The target is a bacterial helix-turn-helix domain-containing protein, or possibly one domain of it: MKRKMDDERLTYTIEECARLLGIGRNMAYERAKTGEIPVLKIGKRFLVPKRALDKLLEEGKPVASGGP

The starting binder is a nanobody (VHH): QVQLQESGGGLVQAGGSLRLSCAASRSSISGYVMNWYRQPPGMQRELVATISVLGDTDYADSVKGRFTISRDRARNTVYLQMNSLKPEDTGVYYCNASRYVPDTGGDIEYWGQGTQVTVSS

The predicted pose of the binder on its target:
Amino acid sequence: MKRKMDDERLTYTIEECARLLGIGRNMAYERAKTGEIPVLKIGKRFLVPKRALDKLLEEGKPVASGGP
Amino acid sequence: QVQLQESGGGLVQAGGSLRLSCAASRSSISGYVMNWYRQPPGMQRELVATISVLGDTDYADSVKGRFTISRDRARNTVYLQMNSLKPEDTGVYYCNASRYVPDTGGDIEYWGQGTQVTVSS
């Protein structure tokens, strides 16, 4: 049985995000640690929200780190 | 759909420099990984330089320290600065825009028509 909800993607793995941005896996993880690539923890996984990825693709700049 | 046009190629003596330009039209290149490839005479096309969506660069070993890829988003243009040119750098240089499509596991690519670079001794 196919589920239509599987076609509506809301998050990407850090590795998929790396591939989309054209950067290395290690660099993507480092930028997730700094907040330049925003991530959410969902269960045991760290994922990039589609909205955040779309913004990175559109602007071509890392998200500025938050304040203290 | 992106259209790419290379320029700036030509004949140059060994040790010289050239700057290639790749002007993009019909769509912005901001969401694309941009690449330069070259095809030496009688050989297969090879990747020379890449610049990520976020501006990170990588180079073929044969050109590291001599070539610099850059992107000017306001001008929708990518450059390849080629210094200390050698006869083995001779070939047709192609601009390429690529974007990974997760649903297919493949890439969408657009290519320019190429510009000839000839380095004489």

Residues are numbered sequentially along each chain, not by an antibody scheme. The site on the target combines helix residues E16, R19, L20, L21, R31 and L56 to E59 with loop residues R9, Y12, G22, I23, I37 and G60 to P62. Leucines offer a nonpolar surface, and arginines offer partners for acidic side chains.

At the start, the binder's CDR1 makes a backbone hydrogen bond from G31 to target L57. Its CDR2 lies around target L21, G22 and R31, while its CDR3 meets target Y12, R19 and L20. All structures and binding effects here are computed from modelled interfaces, not measured. Each variant is built on and compared with the incumbent, the best design so far.

Would S30N be a step backward for this binder? No, the prediction is more like standing still. In CDR1, serine only grazes target L57 and E58, whereas asparagine hydrogen-bonds to the E58 backbone and rests against E59. The added contacts bring no clear advantage, so the starting design remains the incumbent.

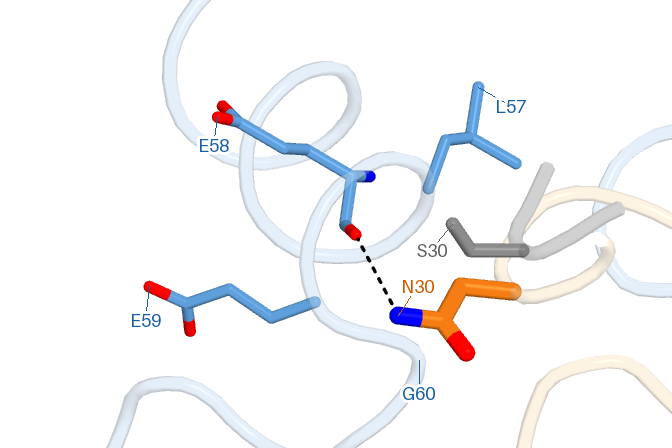
S30N near target L57 to G60, with the old side chain in gray, the new one in orange and target residues in blue. Dashes in these pictures mark polar contacts in a single prediction; the description keeps to bonds found in a majority of the models.

Is G31F+Y100N a favourable change for binding the target? No, it is predicted to be unfavourable and is dropped. Binder G31 bonds to the target L57 backbone, and Y100 in CDR3 lies against target R19 and L20. The variant has no reliable pose. Added bulk at 31 or the missing ring at 100 could be responsible.

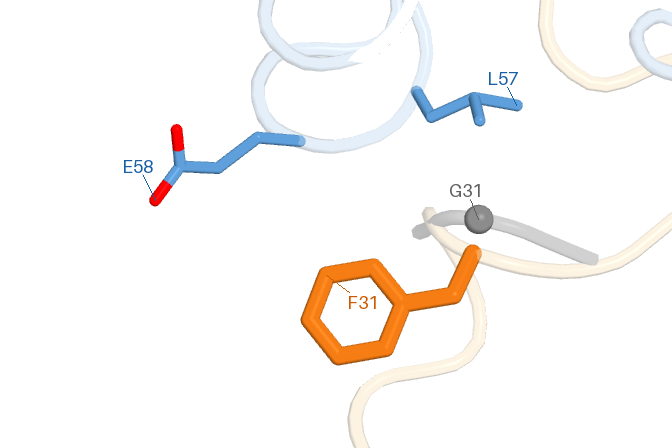
G31F beside target L57 and E58, overlaid on the earlier design's pose.

Is binding gained or reduced with L54F? It is predicted to be gained, and this variant becomes the incumbent. In CDR2, leucine touches target L21, R31 and K61. Phenylalanine keeps the first two and trades K61 for I23, E36, I37 and L56, suggesting that the broad ring fills this largely nonpolar patch better. Elsewhere, binder R99 gains target L20, P102 gains E16 and D103 hydrogen-bonds to Y12, while binder D56 loses target M27.

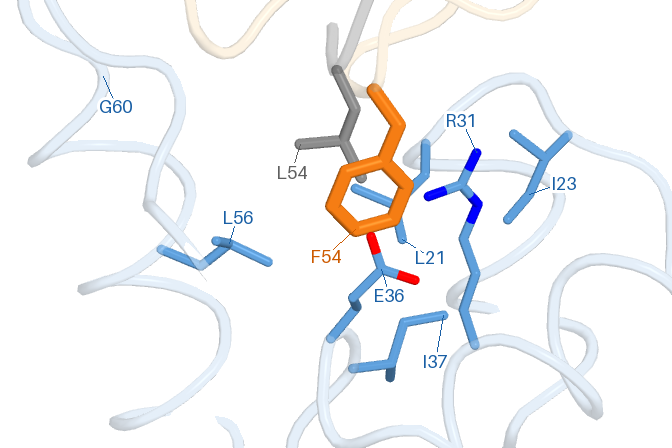
L54F among target L21, I23, R31, E36, I37 and L56.

Does P102T hurt or help binding? It is predicted to hurt badly and is rejected. This CDR3 proline nestles against target Y12, E16 and L20, and with threonine no convincing pose emerges. Proline probably supplies both a compact nonpolar surface and a backbone constraint that shapes the loop.

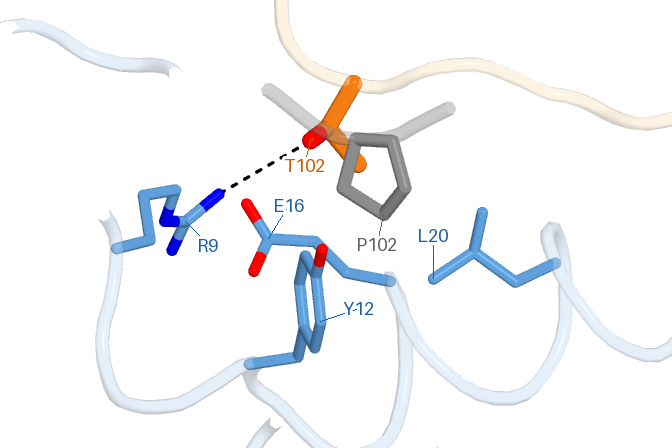
P102T near target R9, Y12, E16 and L20.

Would V53T+D107T set the binder back? Yes, predicted binding worsens, so neither edit is kept. In CDR2, threonine retains valine's backbone hydrogen bond and packing with target L21 and adds another bond to that backbone, but it loses target L57. In CDR3, D107T gives up a salt bridge to target R19 with no lasting contact in return. Either loss could outweigh the extra bond.

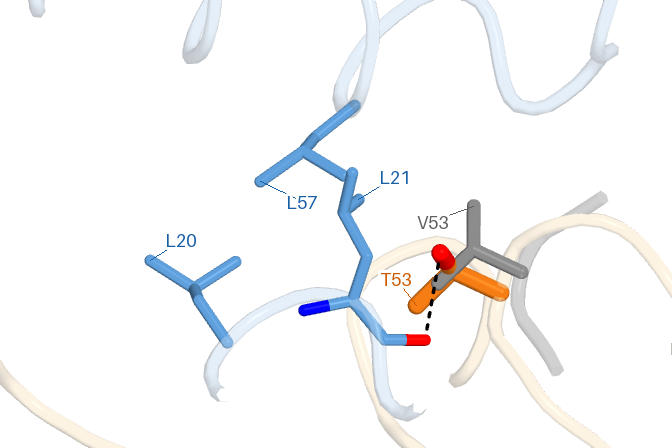
V53T beside target L20, L21 and L57.

Does S28E count as a favourable change? It is predicted to be neutral, and the incumbent stays. Neither serine nor glutamate at this CDR1 position keeps in contact with the target, so the new charge apparently has nothing to engage.

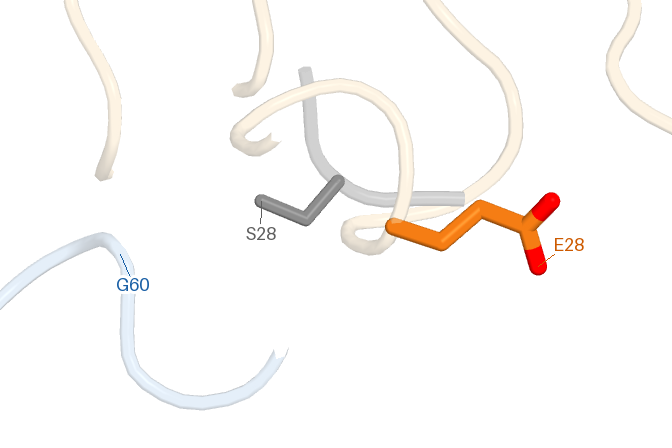
S28E shown with target G60.

Does binding rise or fall with D56E+P102L? It falls sharply in the prediction, and the pair is discarded. Binder D56 in CDR2 touches target I23 and forms a salt bridge with R31, while P102 sits on target Y12, E16 and L20. The variant cannot be placed with confidence. Glutamate keeps the charge but lengthens the reach, and leucine stays nonpolar but lacks proline's constraint. Either could matter.

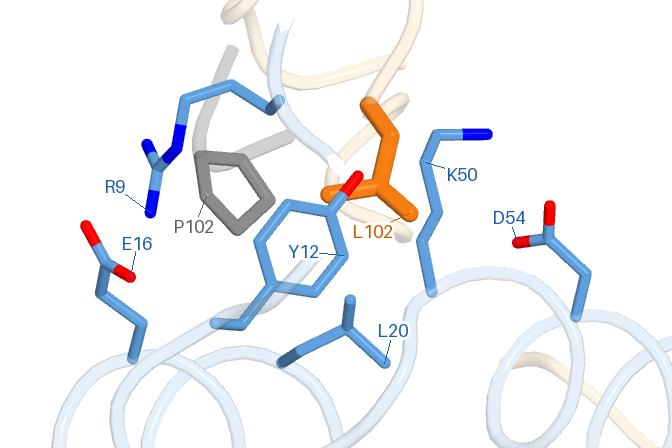
P102L near target R9, Y12, E16 and L20, overlaid on the earlier design's pose.

Will F54S help or hurt the binder? It is expected to hurt severely, so phenylalanine stays. The ring spans target L21, I23, R31, E36, I37 and L56, and the serine variant finds no dependable pose. A small polar side chain presumably leaves this patch uncovered.

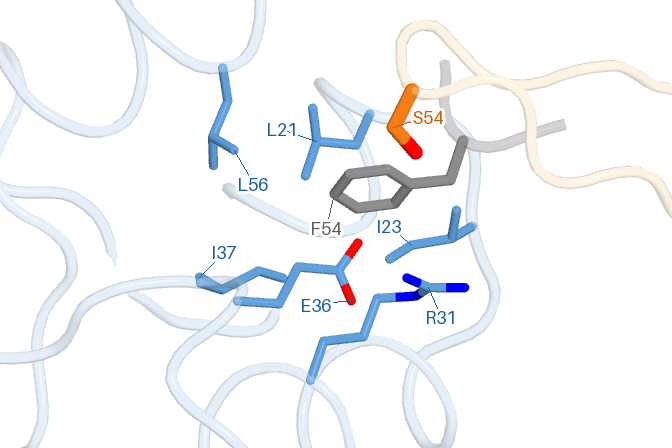
F54S among target L21, I23, R31, E36, I37 and L56.

Is V53T+D103Q a step backward? Yes, predicted binding worsens greatly, and the incumbent holds. Binder V53 lies on target L21 and L57, while D103 in CDR3 touches target R9 and hydrogen-bonds to Y12. The variant's placement is uncertain. V53T fares less badly when paired with D107T, which hints that an acid near target R9 matters, but D103Q is not tested alone.

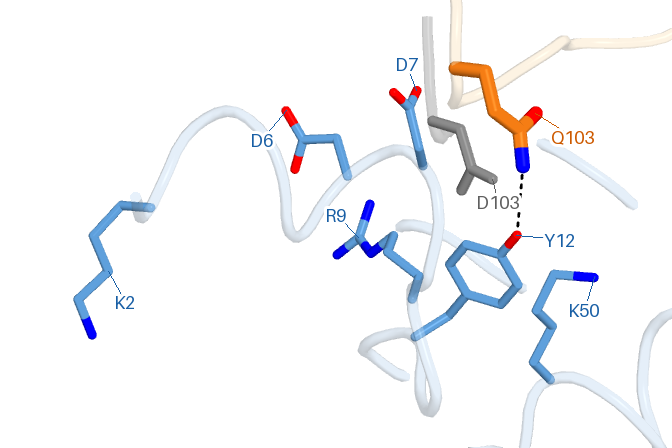
D103Q near target R9 and Y12 and their neighbours.

Would G31S be a favourable change? No, it is computed to be unfavourable and is set aside. Binder G31 only brushes target L57 in the incumbent, and the serine variant lacks a trustworthy pose. So light a contact does not explain the result. CDR1 may need glycine's small size or backbone freedom, which would also fit the earlier variant containing G31F.

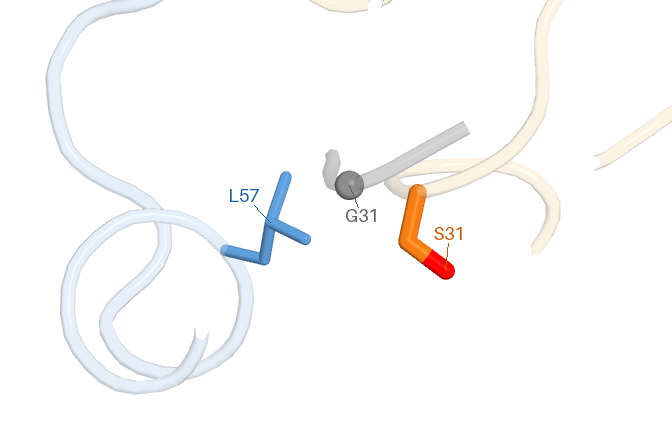
G31S beside target L57.

Is binding gained or reduced with R99N? The prediction has it greatly reduced, so the edit is dropped. This CDR3 arginine lies against target L20 and L57, and no clear pose is found with asparagine. The shorter, neutral side chain may lack the reach or the charge the position needs.

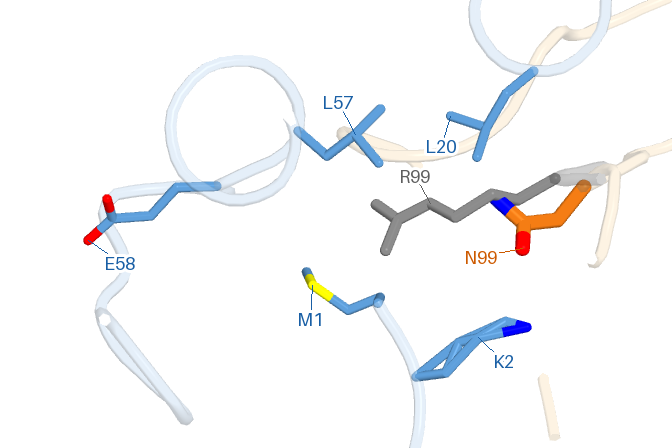
R99N with target L20, L57 and E58 among the residues drawn.

Does R99M hurt or help? It is predicted to hurt heavily, and arginine remains. Methionine is long and nonpolar, seemingly suited to target L20 and L57, yet it too gives no reliable pose. Those contacts therefore do not explain the preference. Arginine's charged tip, absent from both replacements, may matter to the loop or to the target's acidic surroundings.

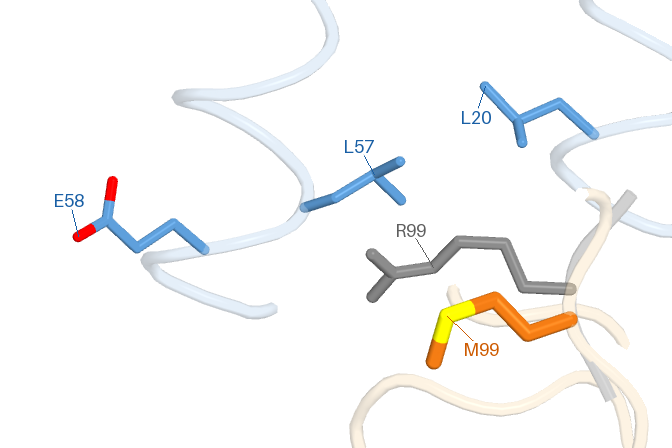
R99M near target L20, L57 and E58.

Would S30N+V33I be a step backward? No, it is a predicted step forward and becomes the incumbent. In CDR1, N30 exchanges serine's contact with target G60 for a hydrogen bond to the E58 backbone. I33 settles against target L21 and G22, which valine only skims. Binder V53 and F54 also gain target G60, and F54 gains K61, while D103 loses its packing against target Y12. Isoleucine's extra carbon plausibly tightens the fit. S30N alone is neutral on the starting design, but V33I is not tested alone, so the credit belongs to the pair.

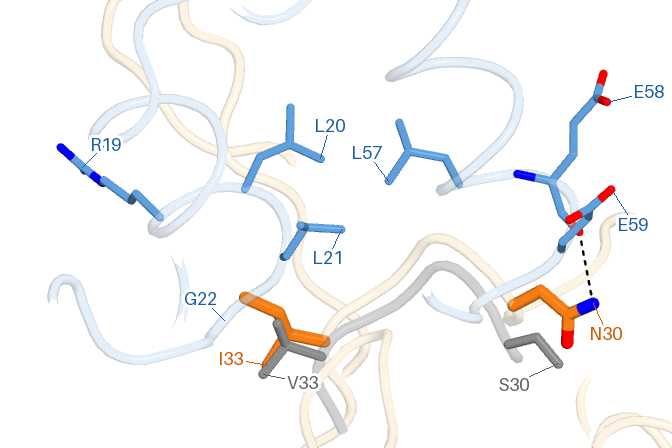
V33I and S30N with target R19 to G22 and L57 to E59.

Is Y100E favourable for binding? No, it is predicted to be strongly unfavourable and is not kept. The binder's tyrosine lies across target E16 and R19, and the glutamate variant has no convincing pose. An acid might pair with R19, but it removes the flat ring and could be repelled by E16.

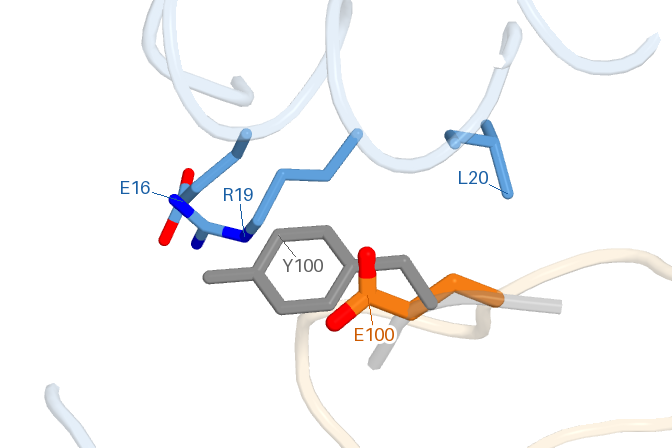
Y100E near target E16, R19 and L20.

Is binding increased or reduced by S52A? It is increased in the prediction, making this the new incumbent. Both serine and alanine at this CDR2 position rest against target G22, and the only added contact is between binder N30 and target E59. The contacts explain little, though shedding a hydroxyl may make this spot easier to bury.

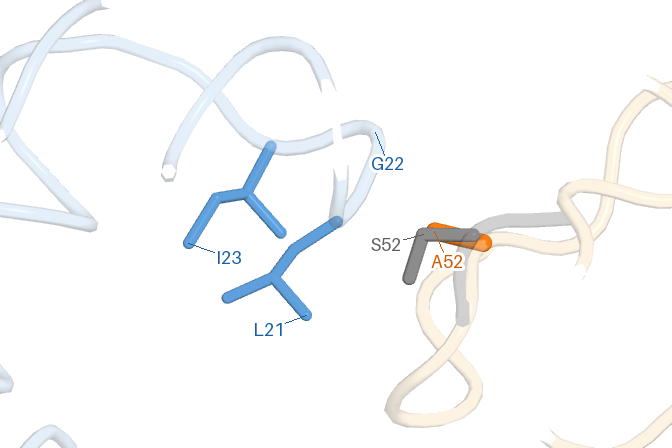
S52A beside target L21, G22 and I23.

Will N30Q+P102S hurt or help? The pair is expected to hurt substantially and is rejected. Binder N30 bonds to the target E58 backbone and touches E59, while P102 meets target Y12, E16 and L20. No dependable pose results. Glutamine may overshoot the bond, and the loss of proline echoes the earlier variants at 102, but the two effects cannot be separated.

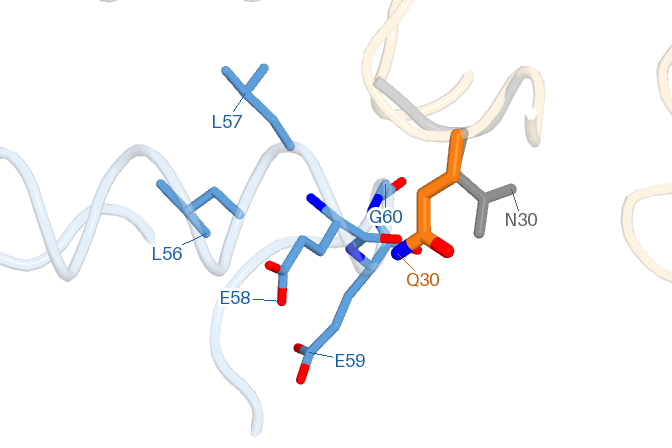
N30Q near target L56 to G60, overlaid on the earlier design's pose.

Does F54Y take the binder backward? Yes, predicted binding worsens sharply, so the incumbent stands. Phenylalanine now sits among target L21, R31, L56, G60, K61 and P62. Tyrosine adds only a hydroxyl, yet the pose becomes uncertain. The pocket may have neither room nor a hydrogen-bonding partner for that group.

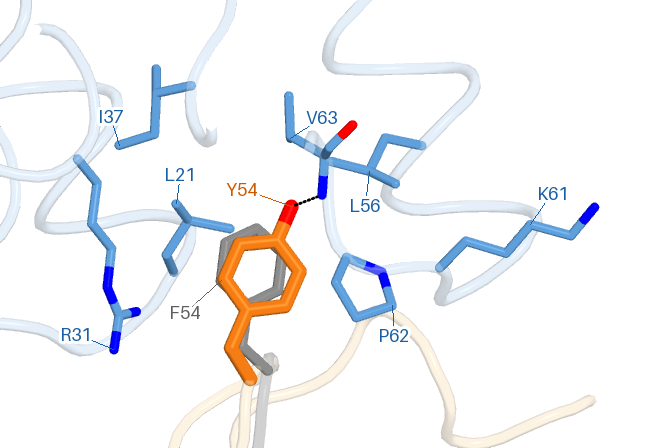
F54Y among target L21, R31, I37, L56, K61 and P62.

Is F54S a favourable change on the present incumbent? No, it is again predicted to be highly unfavourable and is discarded. Serine removes the ring that links target L21 and R31 with L56 and the G60 to P62 loop, and no credible pose remains. The edits adopted in the meantime apparently cannot make up for it.

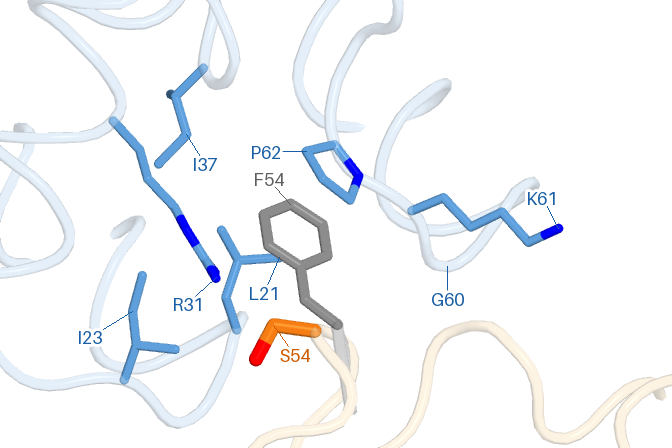
F54S near target L21, R31 and G60 to P62, overlaid on the earlier design's pose.

Is binding gained or reduced with N30T+V53G? It is predicted to be much reduced, and neither edit is carried forward. Binder N30 bonds to the target E58 backbone, while V53 bonds to the L21 backbone and packs against L21 and G60. The variant cannot be positioned reliably. Threonine may fall short of E58, and glycine removes nonpolar bulk and may loosen CDR2.

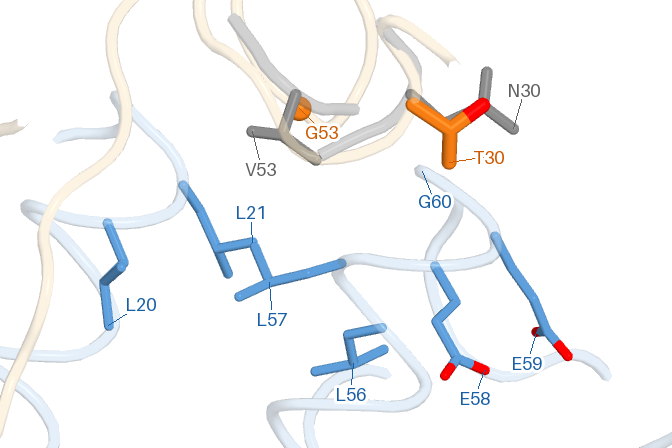
N30T+V53G near target L20, L21 and L56 to G60, overlaid on the earlier design's pose.

The best design overall is S30N+V33I+S52A+L54F. It is predicted to bind far better than the start, with moderate confidence in the modelled interface.

Its sequence is: QVQLQESGGGLVQAGGSLRLSCAASRSSINGYIMNWYRQPPGMQRELVATIAVFGDTDYADSVKGRFTISRDRARNTVYLQMNSLKPEDTGVYYCNASRYVPDTGGDIEYWGQGTQVTVSS

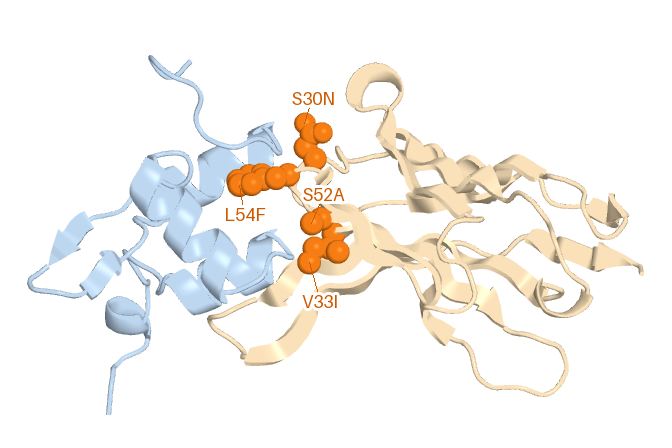
The final complex, with the target in pale blue, the binder in pale orange and side chains that differ from the start as orange spheres.

For this target, the predictions favour close nonpolar packing around its L20, L21 and G22, edged with polar contacts. Binder position 54 does best with phenylalanine, between target L21, R31, L56 and the G60 to P62 loop. Beside it, the favoured binder residues are a small alanine at 52, valine at 53 with its backbone bond to target L21, and isoleucine at 33 together with asparagine at 30. Binder G31 keeps its backbone bond to target L57. In CDR3, the predictions favour R99, Y100 and P102, all lying against target L20.

Around this core, binder D56, D103 and D107 form salt bridges with target R31, R9 and R19 respectively, and framework R73 bonds to the target G60 backbone. These look worth preserving, although none is tested alone.

The predictions argue against serine or tyrosine at binder position 54, a side chain at 31, an acid at 100, and replacing R99 or P102. They also give no reason to add charge at 28, which makes no steady contact, or to assume that an extra hydrogen bond alone improves the fit.